# Redesigning a Nanobody Against UPF0102 Protein CSA52_01955, One Mutation Set at a Time

The target is UPF0102 protein CSA52_01955, from Pseudomonadota; the sequence shown may be one domain of it. The binder is a nanobody, a single antibody domain that usually grips its target with three loops, CDR1 to CDR3.

Target sequence: MRRKGQEAEGIAESFLIEAGLSPIKRNYYCKCGEIDLIMSDKESLVFVEVRFRNNTDHGTPLESITSSKQRKIIRAAKNYLTRYHLWDRQCRIDAIGIDKKKDGSLHFDWQKNAICE

Starting nanobody: EVQLVESGGGLVQAGESLRLSCAASGSLGRNYQAGWYRQPPGKQREGVAAIPFRDETIYAESVKGRFAISKANAKNTVYLQMNSLRPEDTAVYYCKVLKRGDYYWGQGTQVTVSS

In silico complex, binder last:
Amino acid sequence: MRRKGQEAEGIAESFLIEAGLSPIKRNYYCKCGEIDLIMSDKESLVFVEVRFRNNTDHGTPLESITSSKQRKIIRAAKNYLTRYHLWDRQCRIDAIGIDKKKDGSLHFDWQKNAICE
Amino acid sequence: EVQLVESGGGLVQAGESLRLSCAASGSLGRNYQAGWYRQPPGKQREGVAAIPFRDETIYAESVKGRFAISKANAKNTVYLQMNSLRPEDTAVYYCKVLKRGDYYWGQGTQVTVSS
């Protein structure tokens, strides 16, 4: 189970690196939740929620993150900022959806600031 | 363009309370990061309290349990309630807002706590 999620996170990380972000950490885990990827975008810390869909030609938009999941992500990000003394840094929470089509190709839907409204 | 104005500072005795206000000249909405920072005499500016995400709060260990940061979005104002003040809380206090990638800082308000 966890190894399949790590493959999706690796795919997302590579995409984001090519988009200009720098990797910091995968799979940050704390009592209150977890963060799939932590990246840097110049001066900003970027916490990334990765959603993988092994979908066919019926690709759909990245679904909204539930309120419960949003709270867990926010709390884990807060834990990270506190633990590493980074709460003074610019930060945001992004979501990236990965759809795998029948021909094996990948479609990426990257939503910056997915958890901010 | 947003301008921030801090108020509520002053001279108080140890153990007393103050409430700092940071009023924005324009609408902040709900999607912004807010924080309070302070510069003690002869020292570098340090973080005091922050709201990095919506209603989640972070505090410096030295003020945890004594200070409370909050937002009043309808008033475009960020507050810092400071209770049980100590002489070491003496500093110029600055409000910081981050909205849509832009930083906004206030000019600061002096807080002096006498023993």
């Amino acid at each position: 189970m966890r190894r399949k999620g790590q493959e999706a996170e690796g795919i997302a990380e590579s995409f984001l690196i090519e988009a200009g972000l720098s990797p910091i950490k995968r799979n940050y885990y704390c009592k209150c939740g977890e963060i799939d990827l932590i990246m840097s975008d110049k001066e900003s810390l970027v916490f990334v929620e990765v959603r993988f869909r092994n979908n066919t030609d019926h690709g759909t938009p990245l679904e909204s993150i539930t309120s419960s999941k949003q709270r867990k992500i926010i709390r884990a990000a807060k834990n990270y900022l506190t633990r590493y003394h980074l709460w003074d840094r610019q930060c945001r929470i992004d979501a990236i959806g990965i759809d795998k089509k029948k021909d094996g190709s990948l479609h990426f839907d990257w939503q910056k600031n997915a958890i901010c409204e | 363009e947003v301008q921030l104005v801090e108020s509520g500072g002053g001279l108080v005795q140890a153990g007393e309370s103050l409430r700092l206000s940071c009023a924005a000249s324009g609408s902040l909405g709900r999607n912004y990061q807010a924080g309070w920072y302070r510069q003690p005499p002869g020292k570098q500016r340090e973080g005091v309290a922050a709201i990095p995400f919506r209603d989640e709060t972070i505090y410096a260990e030295s003020v945890k349990g004594r200070f409370a940061i909050s937002k009043a979005n309808a008033k475009n104002t960020v507050y810092l309630q400071m209770n049980s003040l100590r002489p070491e809380d003496t500093a110029v206090y600055y409000c910081k807002v981050l909205k849509r990638g832009d930083y906004y800082w206030g000019q600061g308000t002096q807080v002096t706590v006498s023993s």

Binder numbering simply runs along the chain shown, not along an antibody scheme.

The site combines three surfaces of the target. A helix offers Ile74, Ala77, Lys78, Leu81 and Thr82. Neighboring strands offer Phe47, Cys91, Arg92 and Ile93. Loops add Glu43, the stretch from Trp87 to Gln90, and Ile115 to Glu117. It is a greasy center with charged and polar edges.

Every structure and outcome here is a structure prediction model's opinion of the interface, not a laboratory measurement. For the starting nanobody, the model finds no placement it trusts. Each design below is compared with the working design, the best so far.

## N31K + E56I

What if Asn31 in CDR1 becomes a positively charged lysine, while Glu56 in CDR2 trades its negative charge for greasy isoleucine?

Prediction: the design scores below the working design, so neither mutation is kept. No reliable placement exists before or after, so there are no contacts to explain the drop, and the two changes can't be separated.

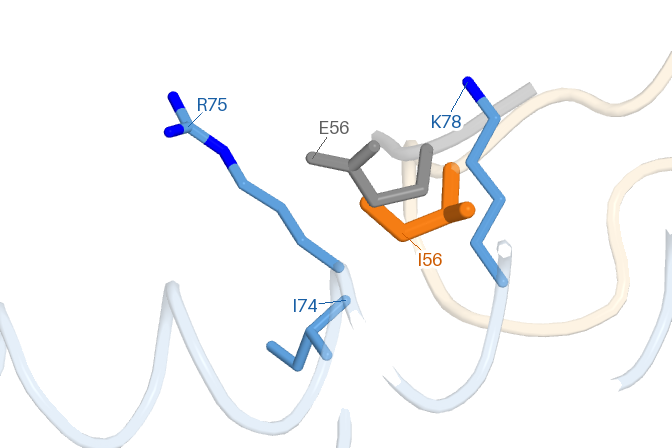
Close-up of E56I with target residues Ile74, Arg75 and Lys78, showing the old side chain in gray, the new one in orange and the target in blue. The close-ups each come from a single predicted structure, whose polar contacts are dashed; the discussion ignores those that don't recur across predictions.

## E56I + Y103V

What if the same isoleucine at 56 is joined by a change in CDR3, where Tyr103 loses its ring and hydroxyl to become valine?

Prediction: this design also scores below the working design, and the starting sequence stands. Again the model trusts no placement, so the contacts can't say whether position 56, position 103 or both are responsible.

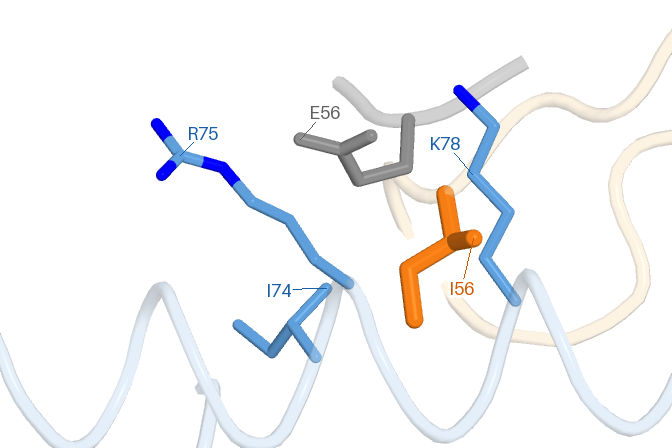
Close-up of E56I, here paired with Y103V, beside target residues Ile74, Arg75 and Lys78.

## E56Q + Y59S

What if Glu56 keeps its approximate shape but loses its charge, as glutamine, and Tyr59, also in CDR2, shrinks to serine?

Prediction: the design scores above the working design and replaces it, carrying both mutations forward. A usable placement now appears. Gln56 lies against the target's Ile74, and Ser59 makes light contact with Thr82 and Trp87. A neutral side chain probably suits greasy Ile74 better than a charged one, though the pair doesn't show how much each mutation contributes.

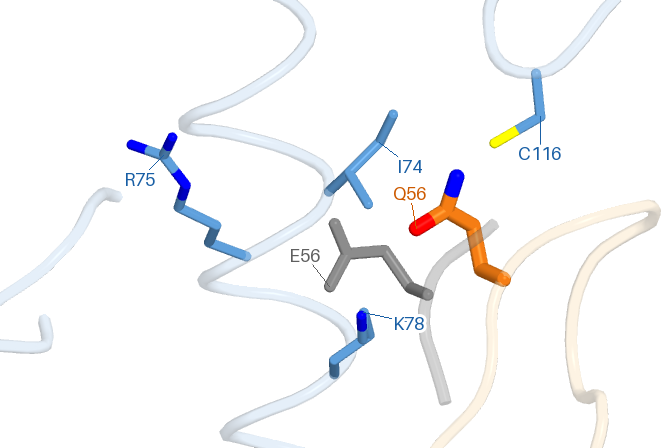
Close-up of E56Q with target residues Ile74, Arg75, Lys78 and Cys116.

## R54N + L98F

What if Arg54 in CDR2 becomes the shorter, neutral asparagine, and Leu98 in CDR3 becomes the larger, aromatic phenylalanine?

Prediction: the design scores far below the working design, and both mutations are dropped. Before the change, Arg54 lightly touches the target's Cys116 and Glu117, while Leu98 rests against Gln90. Afterward the model has no dependable placement. Phenylalanine may be too bulky for leucine's spot, but the pairing leaves that unproven.

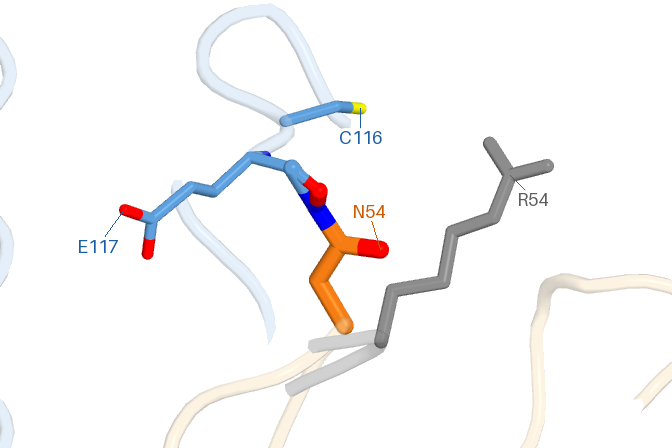
Close-up of R54N with target residues Cys116 and Glu117.

## F53L

What if Phe53, in the middle of CDR2, gives up its aromatic ring for leucine, which is still greasy but smaller?

Prediction: the design scores below the working design, so Phe53 stays. In the working design this ring is buried among the target's Phe47, Ala77, Leu81, Cys91, Arg92, Ile93 and Cys116. With leucine, the trusted placement disappears. As the only change, it points to the ring itself: leucine is probably too small to fill the same space.

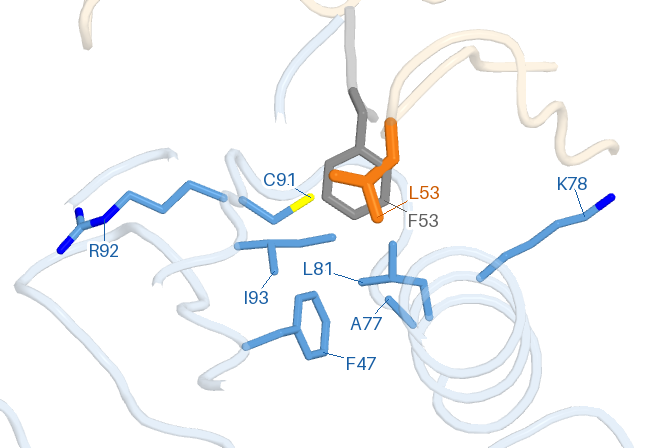
Close-up of F53L with target residues Phe47, Ala77, Lys78, Leu81, Cys91, Arg92 and Ile93.

## I58L + G101S

What if Ile58 in CDR2 becomes its isomer leucine, and Gly101 in CDR3 gains a small polar side chain as serine?

Prediction: the design scores below the working design, and neither mutation is adopted. Ile58 had been sitting against the target's Lys78 and Trp87, with Gly101 just grazing Gln90. The new design has no placement to trust. Both swaps are modest, and the contacts don't reveal which one does the harm.

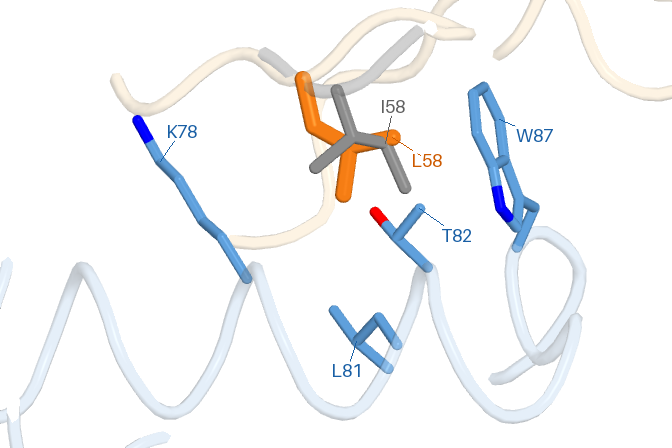
Close-up of I58L with target residues Lys78, Leu81, Thr82 and Trp87.

## T57Y + L98T

What if Thr57 in CDR2 becomes the much larger tyrosine, while Leu98 in CDR3 becomes the smaller, more polar threonine?

Prediction: the design scores far below the working design, which stays unchanged. Thr57 had used its backbone to hydrogen-bond with the target's Lys78, and Leu98 had covered Gln90. Neither contact can be relied on afterward. Threonine probably offers less greasy surface than leucine, but tyrosine's bulk at 57 could matter just as much.

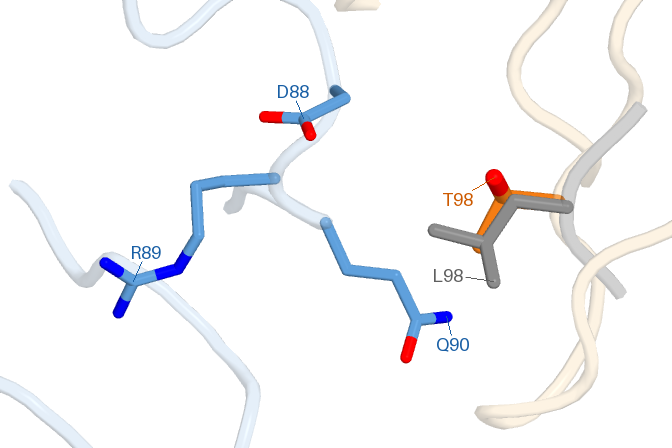
Close-up of L98T with target residues Asp88, Arg89 and Gln90.

## Q56I + Y103N

What if Gln56 in CDR2 becomes isoleucine, and Tyr103 in CDR3 becomes asparagine, still polar but shorter and without a ring?

Prediction: the design scores far below the working design, so Gln56 and Tyr103 remain. Gln56 had packed against the target's Ile74, while the Tyr103 side chain had hydrogen-bonded to the backbone of Asp88. The new design has no trustworthy placement. Asparagine may be too short to replace tyrosine's contact; why isoleucine would fail beside another isoleucine isn't clear from the contacts.

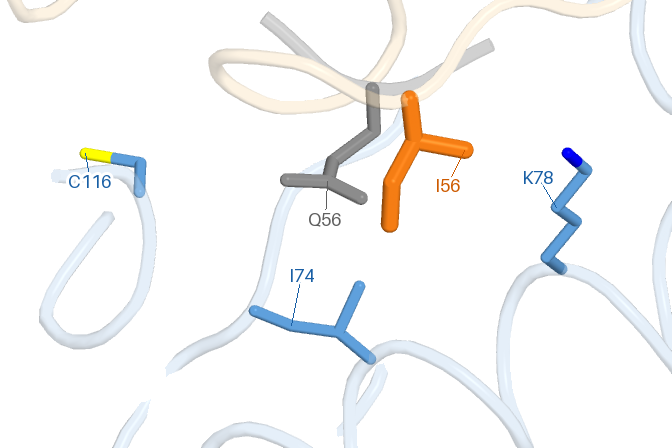
Close-up of Q56I with target residues Ile74, Lys78 and Cys116.

## F53G

What if Phe53 loses its side chain altogether and becomes glycine?

Prediction: the design scores far below the working design, and the phenylalanine is retained. Its ring had touched the target's Phe47, Ala77, Leu81, Cys91, Arg92, Ile93 and Cys116, and no dependable placement survives without it. Since nothing else changes, the likely cause is the loss of that greasy bulk. The drop is also larger than with leucine, which keeps some of it.

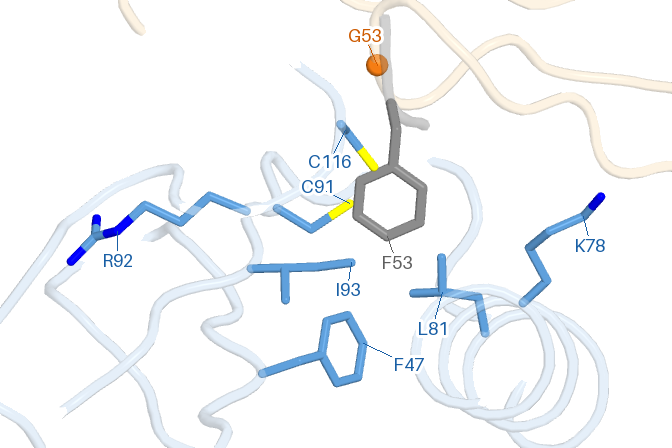
Close-up of F53G laid onto the earlier design's pose, with target residues Phe47, Lys78, Leu81, Cys91, Arg92, Ile93 and Cys116.

## P52V

What if Pro52, next to Phe53 in CDR2, becomes valine, exchanging a rigid ring for a branched, greasy side chain?

Prediction: the design scores far above the working design and takes its place, with Val52 carried forward. Proline had met only the target's Leu81; valine meets both Leu81 and Cys91. Elsewhere in the binder, Ala50 now packs on Trp87 and Leu98 reaches Arg89. Valine probably suits this greasy spot well, and as a single mutation it earns the credit.

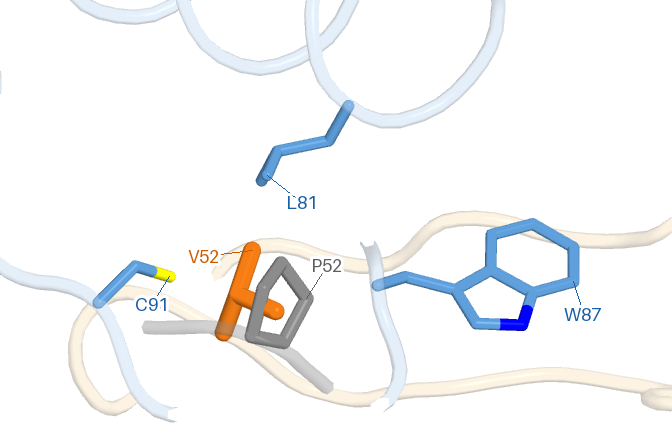
Close-up of P52V with target residues Leu81, Trp87 and Cys91.

## R54N + Y103L

What if asparagine is tried again at 54 in CDR2, this time with Tyr103 in CDR3 changed to greasy leucine?

Prediction: the design scores far below the working design, and neither mutation is kept. Arg54 had leaned on the target's Glu117; Asn54 leans on Cys116 instead. Tyr103 had lightly touched Glu43, Asp88, Arg89 and Gln90, whereas Leu103 holds nothing steadily. Phe53 gains Ile74 and Lys78, but Val52 loses Cys91. Leucine may simply be a poor match for such polar neighbors, though the effect of Asn54 can't be separated.

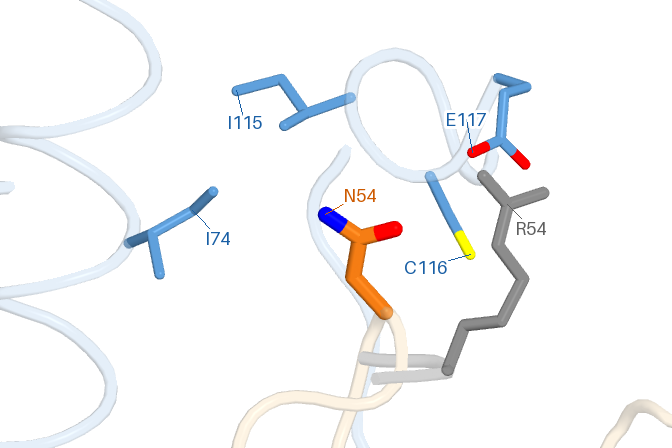
Close-up of R54N, here paired with Y103L, beside target residues Ile74, Ile115, Cys116 and Glu117.

## R54G + D55S

What if Arg54 is cut back to glycine and its CDR2 neighbor Asp55 becomes serine, removing one positive and one negative charge?

Prediction: the design scores above the working design and becomes the new one, so both mutations carry forward. Arg54 had packed on the target's Glu117; Gly54 only brushes Cys116 and Glu117. Asp55 had no steady contact, while Ser55 lightly meets Glu117. Phe53 also gains a backbone-to-backbone hydrogen bond with Glu117. Removing aspartate's negative charge near that glutamate probably helps, but the two mutations share the credit.

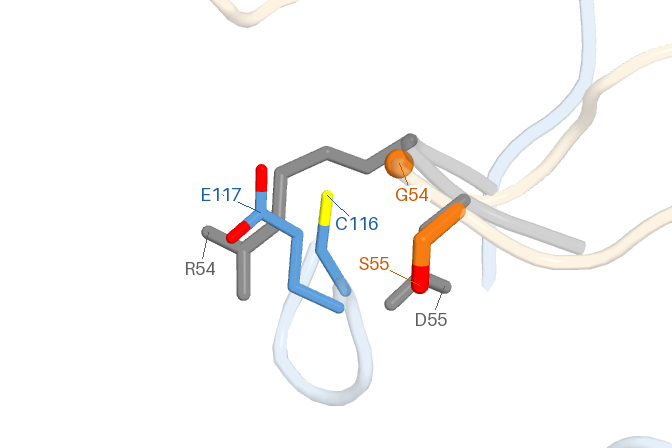
Close-up of R54G and D55S with target residues Cys116 and Glu117.

## K99R + G101D

What if two CDR3 positions change, Lys99 to arginine with its charge preserved, and Gly101 to negatively charged aspartate?

Prediction: the design scores level with the working design, which is kept as it was. Position 99 grazes the target's Gln90 either way. Gly101 had hydrogen-bonded to Gln90 through its backbone, but Asp101 has no steady contact, and Gln33 in CDR1 stops packing on Gln90. The contacts don't explain why these losses leave the score level.

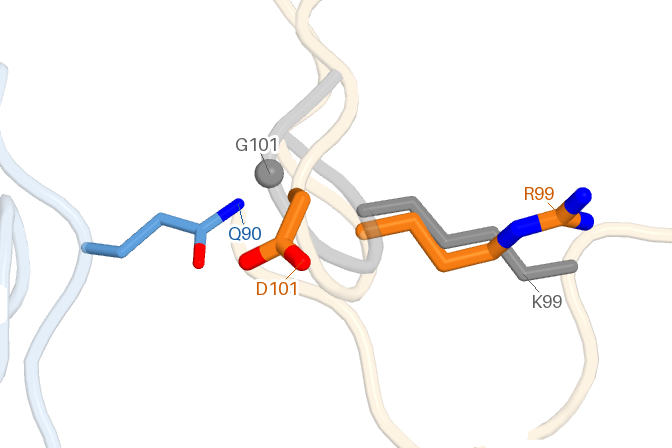
Close-up of G101D and K99R with target residue Gln90.

## F53W + G101L

What if Phe53 in CDR2 grows into tryptophan, a larger aromatic, while Gly101 in CDR3 becomes leucine?

Prediction: the design scores far below the working design, so both original residues stay. Phe53 had filled the space among the target's Phe47, Ala77, Leu81, Cys91, Arg92 and Ile93, with its backbone bonded to Glu117. Gly101 had a backbone bond to Gln90. No placement is trusted afterward. Tryptophan may be too large for the pocket, but leucine at 101 could share the blame.

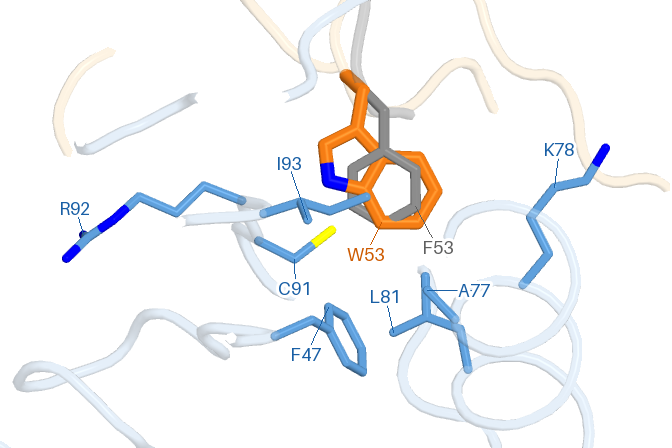
Close-up of F53W with target residues Phe47, Ala77, Lys78, Leu81, Cys91, Arg92 and Ile93.

## I58L + L98M

What if leucine returns at 58 in CDR2, now alongside Leu98 in CDR3 becoming methionine, a longer and more flexible greasy residue?

Prediction: the design scores above the working design and replaces it, carrying both mutations forward. Leu58 meets the same target residues as Ile58 did: Lys78, Leu81 and Trp87. Met98 keeps Gln90 but gives up Arg89, and Ala60 gains contact with Trp87. These shifts are small and don't clearly account for the improvement, nor do they show which mutation matters more.

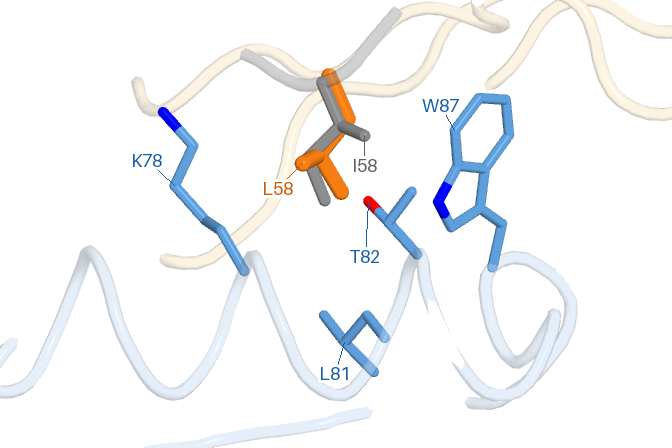
Close-up of I58L, here paired with L98M, beside target residues Lys78, Leu81, Thr82 and Trp87.

## Q33E + Y103D

What if Gln33 in CDR1 and Tyr103 in CDR3 both become acidic, as glutamate and aspartate?

Prediction: the design scores far below the working design, and neither mutation is adopted. The Gln33 side chain had hydrogen-bonded to the backbones of the target's Arg89 and Cys91; Glu33 keeps only the Cys91 bond, though it still packs on Gln90. Tyr103 had both packed on Gln90 and bonded to its backbone, while Asp103 barely reaches it. Aspartate is probably too small to do tyrosine's job, but the two changes can't be told apart.

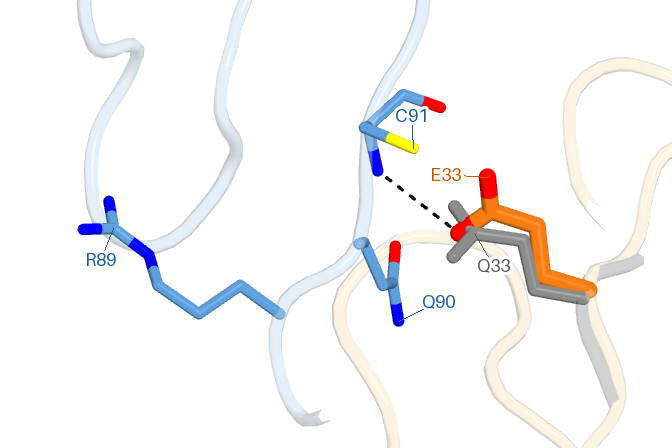
Close-up of Q33E with target residues Arg89, Gln90 and Cys91.

## R100H + Y103R

What if Arg100 in CDR3 becomes histidine and nearby Tyr103 becomes arginine, moving a positive charge along the loop?

Prediction: the design scores level with the working design, which stays in place. Position 100 grazes the target's Gln90 before and after. Tyr103 gives up its packing and hydrogen bond at Gln90, while Arg103 forms a salt bridge with Glu43. Ser55 also loses its hydrogen bond to the Glu117 backbone. The new pairing of opposite charges may offset what is lost.

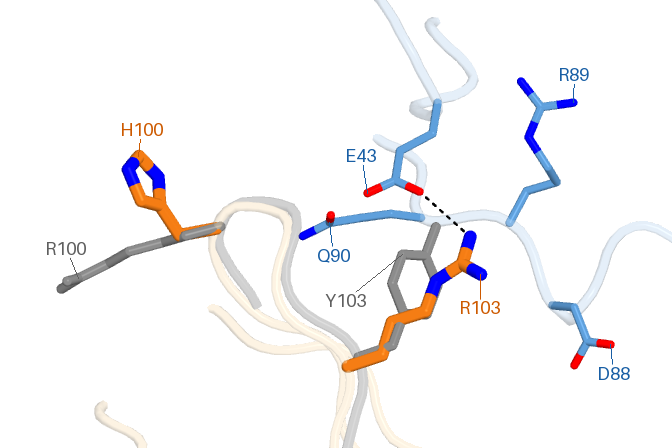
Close-up of Y103R and R100H with target residues Glu43, Asp88, Arg89 and Gln90.

## The best design and what this target wants

The best design overall is the one that came out of I58L + L98M. Relative to the start it carries P52V, R54G, D55S, E56Q, I58L, Y59S and L98M. It scores far above the starting nanobody, and its predicted interface is confident.

Final nanobody: EVQLVESGGGLVQAGESLRLSCAASGSLGRNYQAGWYRQPPGKQREGVAAIVFGSQTLSAESVKGRFAISKANAKNTVYLQMNSLRPEDTAVYYCKVMKRGDYYWGQGTQVTVSS

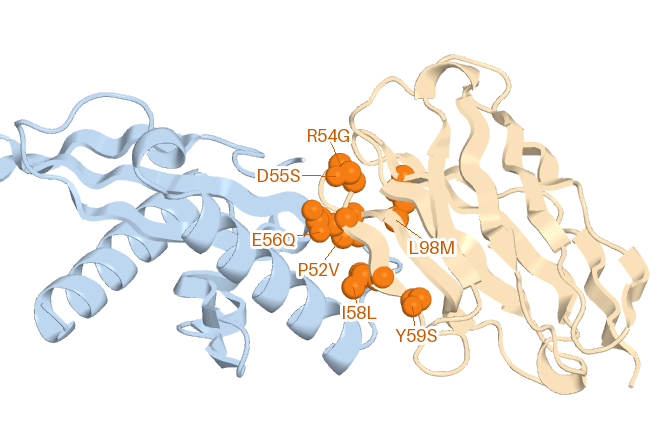
The whole final complex, with the target in pale blue, the binder in pale orange and the side chains that differ from the start as orange spheres.

The predictions favor a greasy CDR2 core. Position 53 wants phenylalanine: leucine and glycine each lose on their own, and tryptophan loses in a pair. Position 52 wants valine, which reaches the target's Leu81 and Cys91. Position 58 accepts leucine against Lys78, Leu81 and Trp87, although that mutation won in one pairing and lost in another.

Around that core, smaller or neutral side chains are favored. Glutamine at 56 suits the surface by Ile74, while isoleucine there lost in all three of its pairings. Glycine at 54 and serine at 55 work together beside Glu117; asparagine at 54 lost twice, each time with a partner.

CDR1 and CDR3 mostly work along the loop from Asp88 to Cys91. Gln33 is best left neutral and polar, with the caution that glutamate was tested only alongside Y103D. Position 98 favors flexible, greasy methionine over phenylalanine or threonine, again judged only in pairs. Tyrosine at 103 is the safe choice: valine, asparagine, leucine and aspartate all appeared in losing pairs, while arginine held level by engaging Glu43. Gly101 offers a backbone bond to Gln90, and no replacement there improved the score.

The things to avoid, then, are shrinking or enlarging Phe53, putting isoleucine at 56, and trading Tyr103 for a small or purely greasy residue. All of this is what the predictions favor; whether any of these nanobodies really binds is unknown.